The target is an Hsp20/alpha crystallin family protein from Trichomonas vaginalis.

Target sequence: MSVTKTTITAPSDSFETAASYLINIELPGIAKKDVNIDISENIISVKAEKKGPCKDYTKIDSGRVYGSIESSWKVPKDGDAEKITAALNEGLLTITIPKTKKREIKINLE

Starting minibinder: QSARAAAYFIKGLGELSDDELREAVSLMPPRDLRNLLFHALFSVDAEAGMSPEERERYERARDRFIDAAREYLAQ

All structures and binding outcomes here are computed predictions, not laboratory measurements.

Q: The first round makes A7G+L37Y, in binder helices 1 and 3, where neither old residue steadily touches the target. What happens?

A: The modelled interaction gets stronger, and this variant becomes the parent sequence. Tyr37 hydrogen-bonds to target Glu16, which a leucine side chain cannot do, while Gly7 makes no steady contact. The new bond plausibly helps, though neither substitution is tested alone.

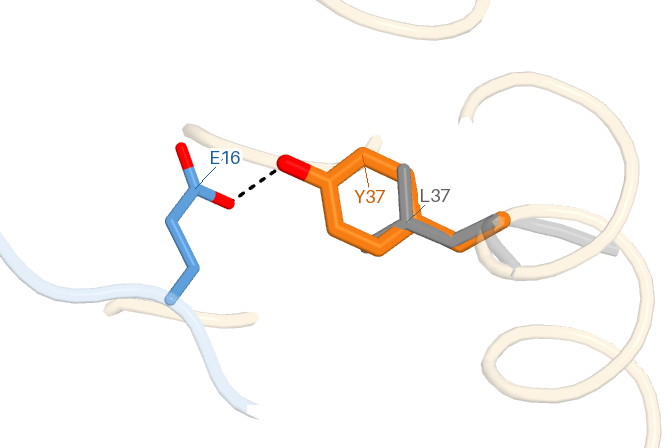
L37Y, with the old side chain in gray, the new one in orange and target Glu16 in blue. Each close-up shows one of several predicted models, with close polar atoms joined by dashes; the description keeps to bonds found in a majority of the models.

Q: In binder helix 4, Arg62 lies near target Lys74, while Arg55 and Arg64 lack steady contacts. How does R55K+R62S+R64A fare?

A: It is a better predicted binder, and all three substitutions carry forward. The new residues have no lasting target partners, but binder Ala40 gains a backbone hydrogen bond to Lys74, and binder Asp63 settles against target Lys77. Less repulsion between positive charges may allow a closer fit.

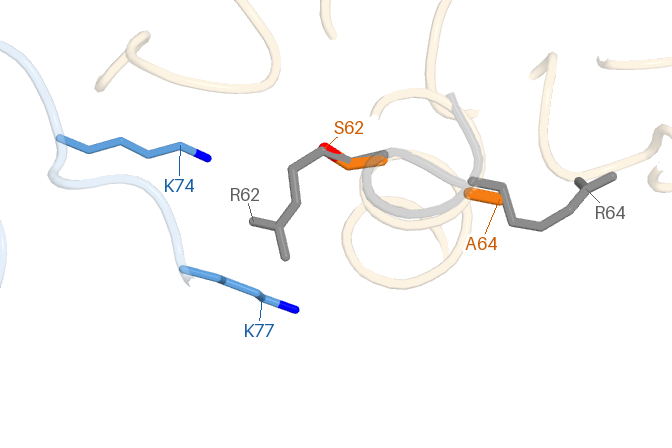
R62S and R64A, with target Lys74 and Lys77.

Q: Binder Leu41, in helix 3, rests on target Tyr21 and Pro76. In helix 4, Glu59 pairs with target Lys77, while Arg70 salt-bridges target Glu16 and Asp78 and hydrogen-bonds to Tyr21. What about L41A+E59L+R70K?

A: This is computed to be highly unfavorable, and the binder cannot be reliably placed. Reduced packing, a lost charge and lysine's more limited hydrogen bonding could each contribute.

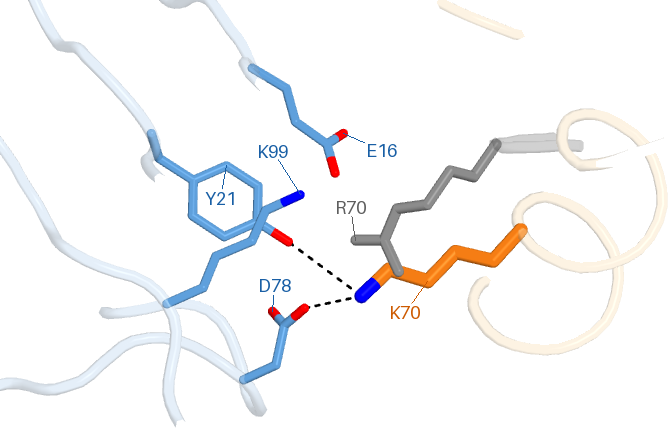
R70K, with target Glu16, Tyr21, Asp78 and Lys99.

Q: Binder Phe42, in helix 3, nestles among target Ser14, Tyr21, Ile23, Trp73 and Pro76, its backbone bonded to that of Lys74. What follows from Y37H+A40D+F42I, which also replaces the hydrogen-bonding Tyr37 and Ala40?

A: A far poorer predicted binder results, with no convincing docking. Isoleucine may fill the aromatic ring's space badly, and aspartate may be costly to bury.

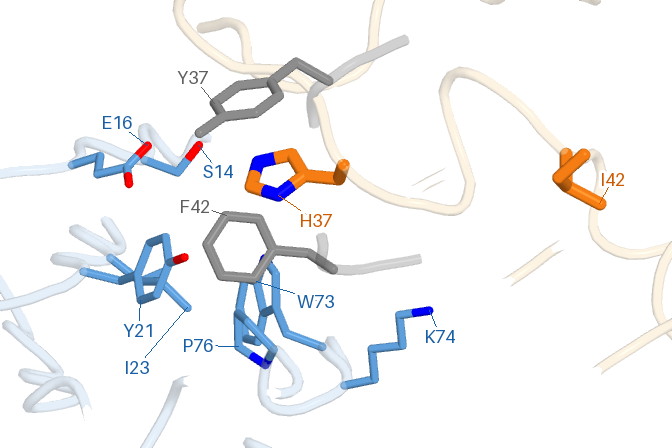
F42I and Y37H overlaid on the parent's pose, with target residues including Glu16, Tyr21 and Trp73.

Q: What if L41A+F42M changes both binder residues that meet target Tyr21 and Pro76?

A: The modelled interaction gets much weaker. Ala41 only grazes target Lys74 and Pro76. Met42 keeps the backbone bond and target Ile23 and Pro76, but loses Ser14, Tyr21 and Trp73. Thinner hydrophobic packing probably outweighs gains elsewhere, including a salt bridge from binder Glu47 to Lys74.

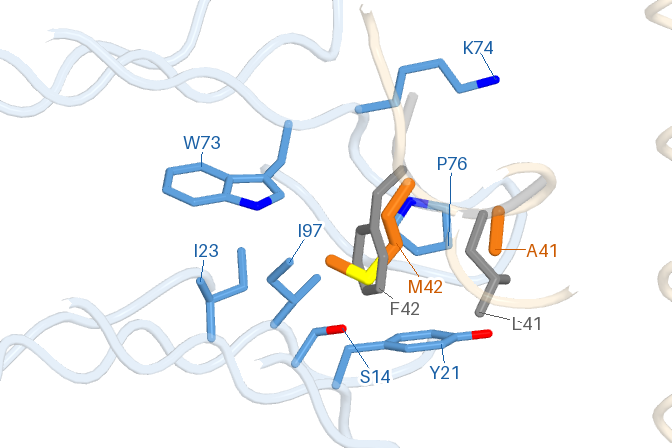
F42M and L41A, with target residues including Tyr21, Ile23, Trp73 and Pro76.

Q: Binder Leu41 covers target Tyr21 and Pro76, and Asp63 salt-bridges target Lys77. Where does L41M+D63E land?

A: It is far inferior by the score. Both new residues keep their partners, so the contacts explain little. Binder Glu47 pairs with target Lys74, but Arg70 loses target Asp78, perhaps because the longer side chains shift the fit.

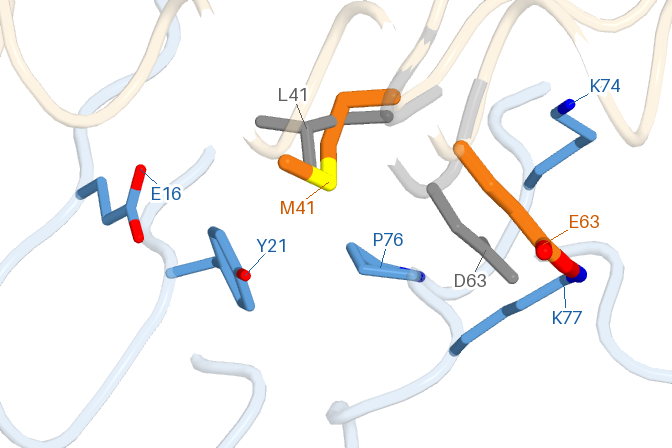
L41M and D63E, with target residues including Tyr21, Pro76 and Lys77.

Q: E15P+E23R+P29S alters binder helix 1, helix 2 and a loop, at positions without steady target contact. What is the effect?

A: Predicted binding is about unchanged, so the parent sequence stays. The new residues also remain off the interface, and an added contact between binder Phe38 and target Ser14 brings no evident benefit.

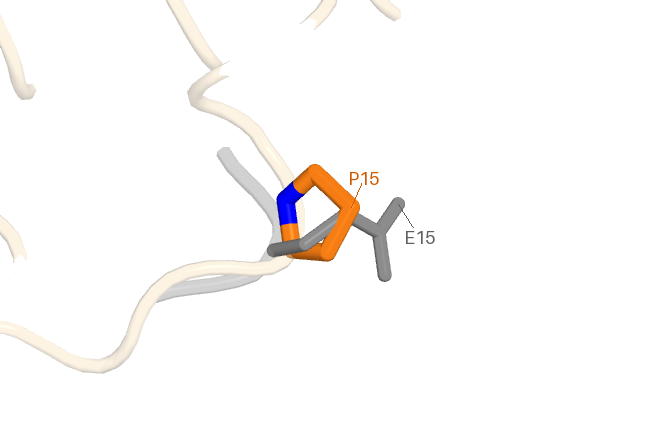
E15P, with no target residue near enough to draw.

Q: Binder Phe38, in helix 3, leans on target Trp73, Phe42 fills the hydrophobic patch, and Asp63 pairs with target Lys77. How does F38E+F42W+D63Q compare?

A: It is a much poorer predicted binder. Trp42 retains phenylalanine's contacts and adds target Ile97, but Glu38 merely brushes target Ser14, and Gln63 hardly reaches Lys77. Losing an aromatic contact and that charge pair may be responsible, although binder Glu47 gains a bridge to target Lys74. Tryptophan's own effect is unresolved.

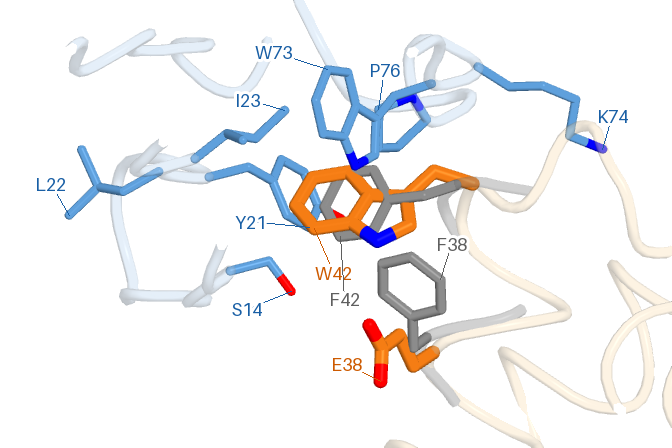
F42W and F38E, with target residues including Ser14, Tyr21 and Trp73.

Q: This round tries A40L+L41F+S43P. Binder Ala40 bonds to target Lys74, loop residue Ser43 skims it, and Leu41 lies against target Tyr21 and Pro76. What would you expect?

A: The combination is computed to be strongly unfavorable, leaving the binding geometry uncertain. Larger side chains may crowd the interface, and proline may distort the backbone beside binder Phe42.

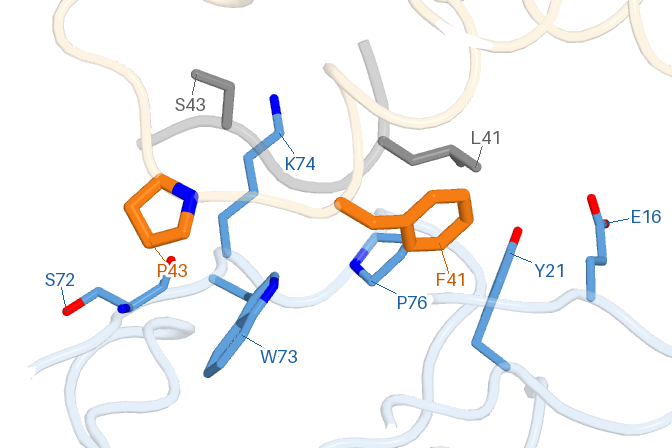
L41F and S43P overlaid on the parent's pose, with target residues including Tyr21, Lys74 and Pro76.

Q: Binder Glu23 has no steady target partner, and Ser43 only brushes target Lys74. What does E23R+S43T do?

A: It is superior by the score and becomes the parent sequence. Arg23 stays off the interface, and Thr43 touches Lys74 just as lightly. Binder Phe38 gains target Ser14, but that also happened with E15P+E23R+P29S, so the contacts do not explain the improvement.

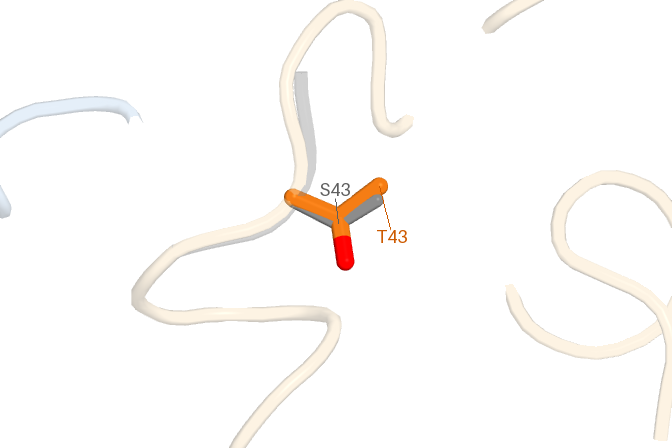
S43T, with no target residue close enough to show.

Q: Binder Ala40 hydrogen-bonds to target Lys74, and Thr43 grazes it. What comes of A40W+T43Y?

A: The modelled interaction gets far weaker, with no dependable placement. There may be too little room for large rings where the chains approach each other.

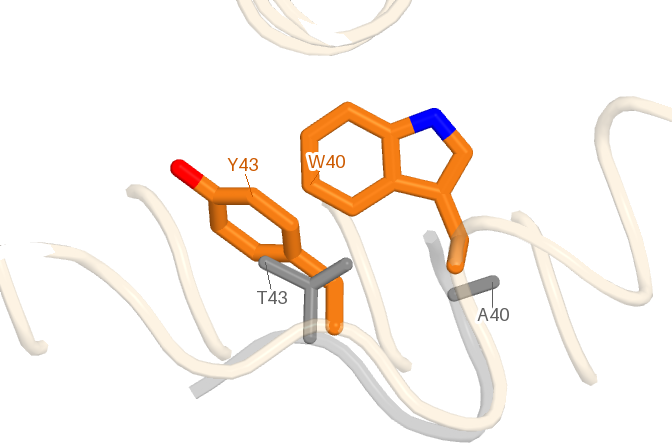
A40W and T43Y, with no target residue within drawing range.

Q: And A40V+L41I+E59M, at binder positions that respectively engage target Lys74, Tyr21 with Pro76, and Lys77?

A: By the score it is greatly inferior, and no trustworthy complex emerges. Valine and isoleucine branch near the backbone, which may suit helix 3 poorly, and methionine cannot form Glu59's salt bridge.

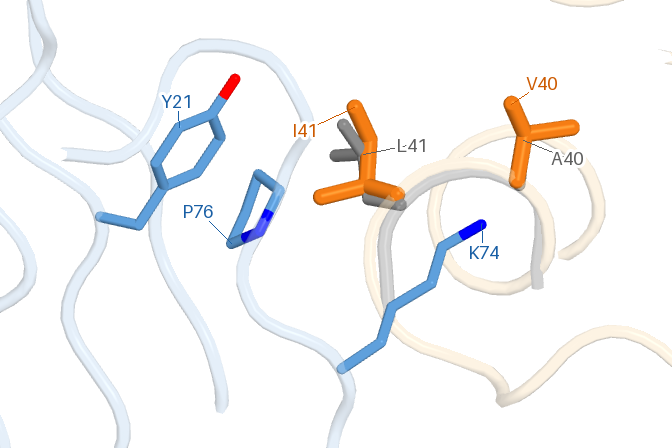
L41I and A40V, with target Tyr21, Lys74 and Pro76.

Q: In the parent sequence, neither loop residue Glu47 nor helix 4 residue Asp67 steadily contacts the target. How does E47M+D67E turn out?

A: It is a poorer predicted binder. Neither replacement makes a lasting contact, so the interface offers no clear reason.

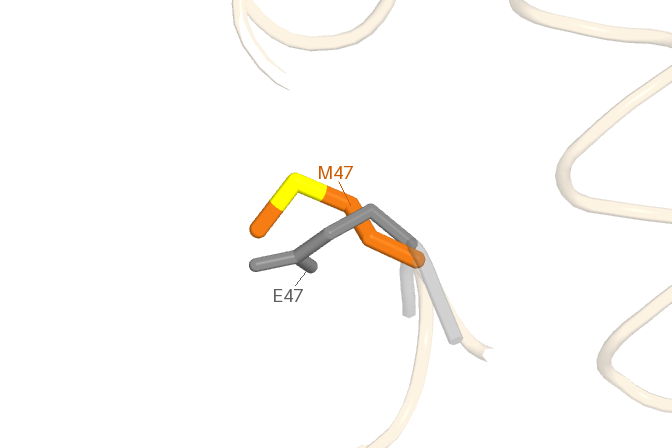
E47M, with no target residue near enough to appear.

Q: Binder Val44, in a loop, sits against target Ile43, Ser72 and Trp73, while Tyr37 and Arg70 share target Glu16. What happens with Y37Q+V44I+R70M?

A: The set is computed to be very unfavorable, and its docking is unresolved. Methionine cannot maintain arginine's polar network, a plausible cause, though the other substitutions may also matter.

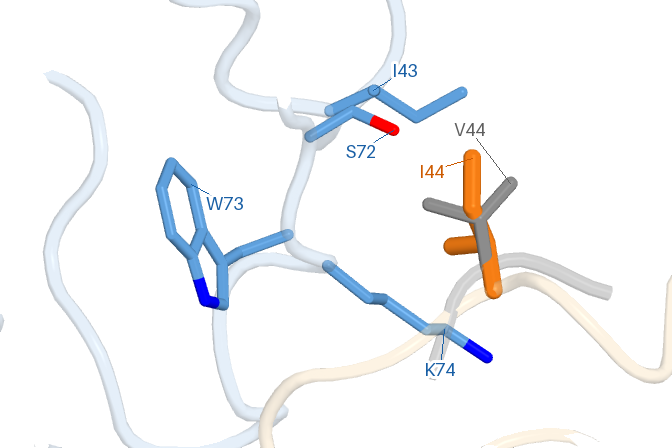
V44I, with target Ile43, Ser72, Trp73 and Lys74.

Q: Binder Ala40 and Phe42 both make backbone bonds to target Lys74, and the ring occupies the hydrophobic patch. What of A40V+F42V?

A: The modelled interaction gets much weaker, with no reliable arrangement of the chains. Valine may be too bulky at position 40 yet too short at 42.

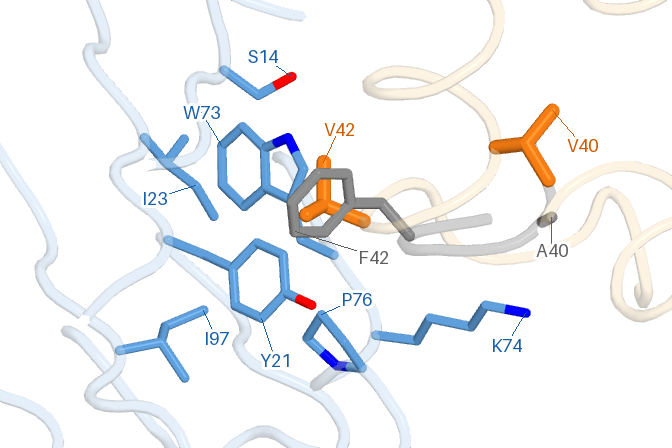
F42V and A40V, with target residues including Tyr21, Ile23, Trp73 and Lys74.

Q: Binder Leu41 and Arg70 both touch target Tyr21, and Arg70 also bridges target Glu16 and Asp78. What does L41A+R70G give?

A: It gives a far poorer predicted binder whose position is uncertain. Trimming these side chains probably sacrifices packing and charge pairing, and glycine may loosen helix 4.

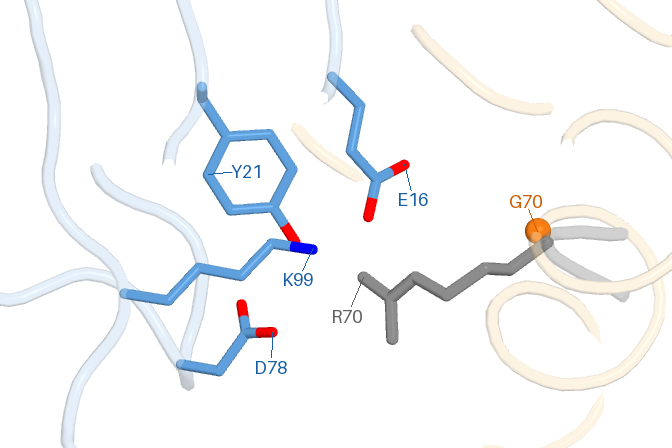
R70G overlaid on the parent's pose, with target Glu16, Tyr21, Asp78 and Lys99.

The best design carries A7G+E23R+L37Y+S43T+R55K+R62S+R64A. It is a far better predicted binder than the start, with a confidently modelled interface.

Final sequence: QSARAAGYFIKGLGELSDDELRRAVSLMPPRDLRNLYFHALFTVDAEAGMSPEEKERYERASDAFIDAAREYLAQ

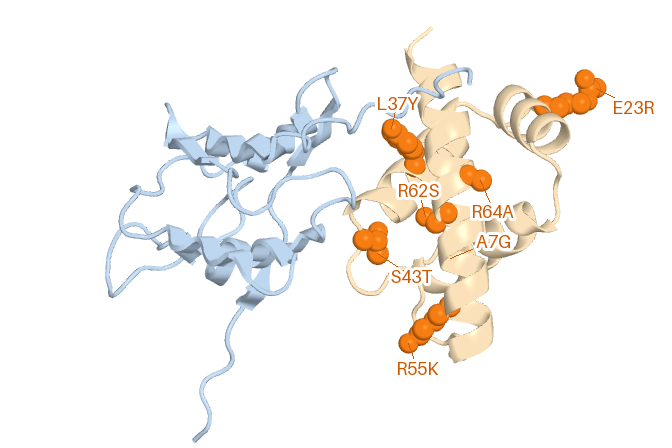
The final complex, with the target pale blue, the binder pale orange and side chains that differ from the start as orange spheres.

The predictions favor a hydrophobic center on the binder: aromatic Phe42 among target Tyr21, Ile23, Trp73 and Pro76, Leu41 beside it, and Phe38 and Val44 against target Trp73. They also favor a small Ala40, which joins Phe42 in backbone bonding to target Lys74. Around this center, they favor a hydrogen-bonding Tyr37 for target Glu16, Arg70 for target Glu16, Asp78 and Tyr21, and acidic Glu59 and Asp63 for target Lys77.

The predictions argue against positive charge at binder position 62, bulk at 40, reshaping Leu41 or Phe42, and removing the salt bridges. Because the substitutions always come in groups, each single-position preference remains an inference.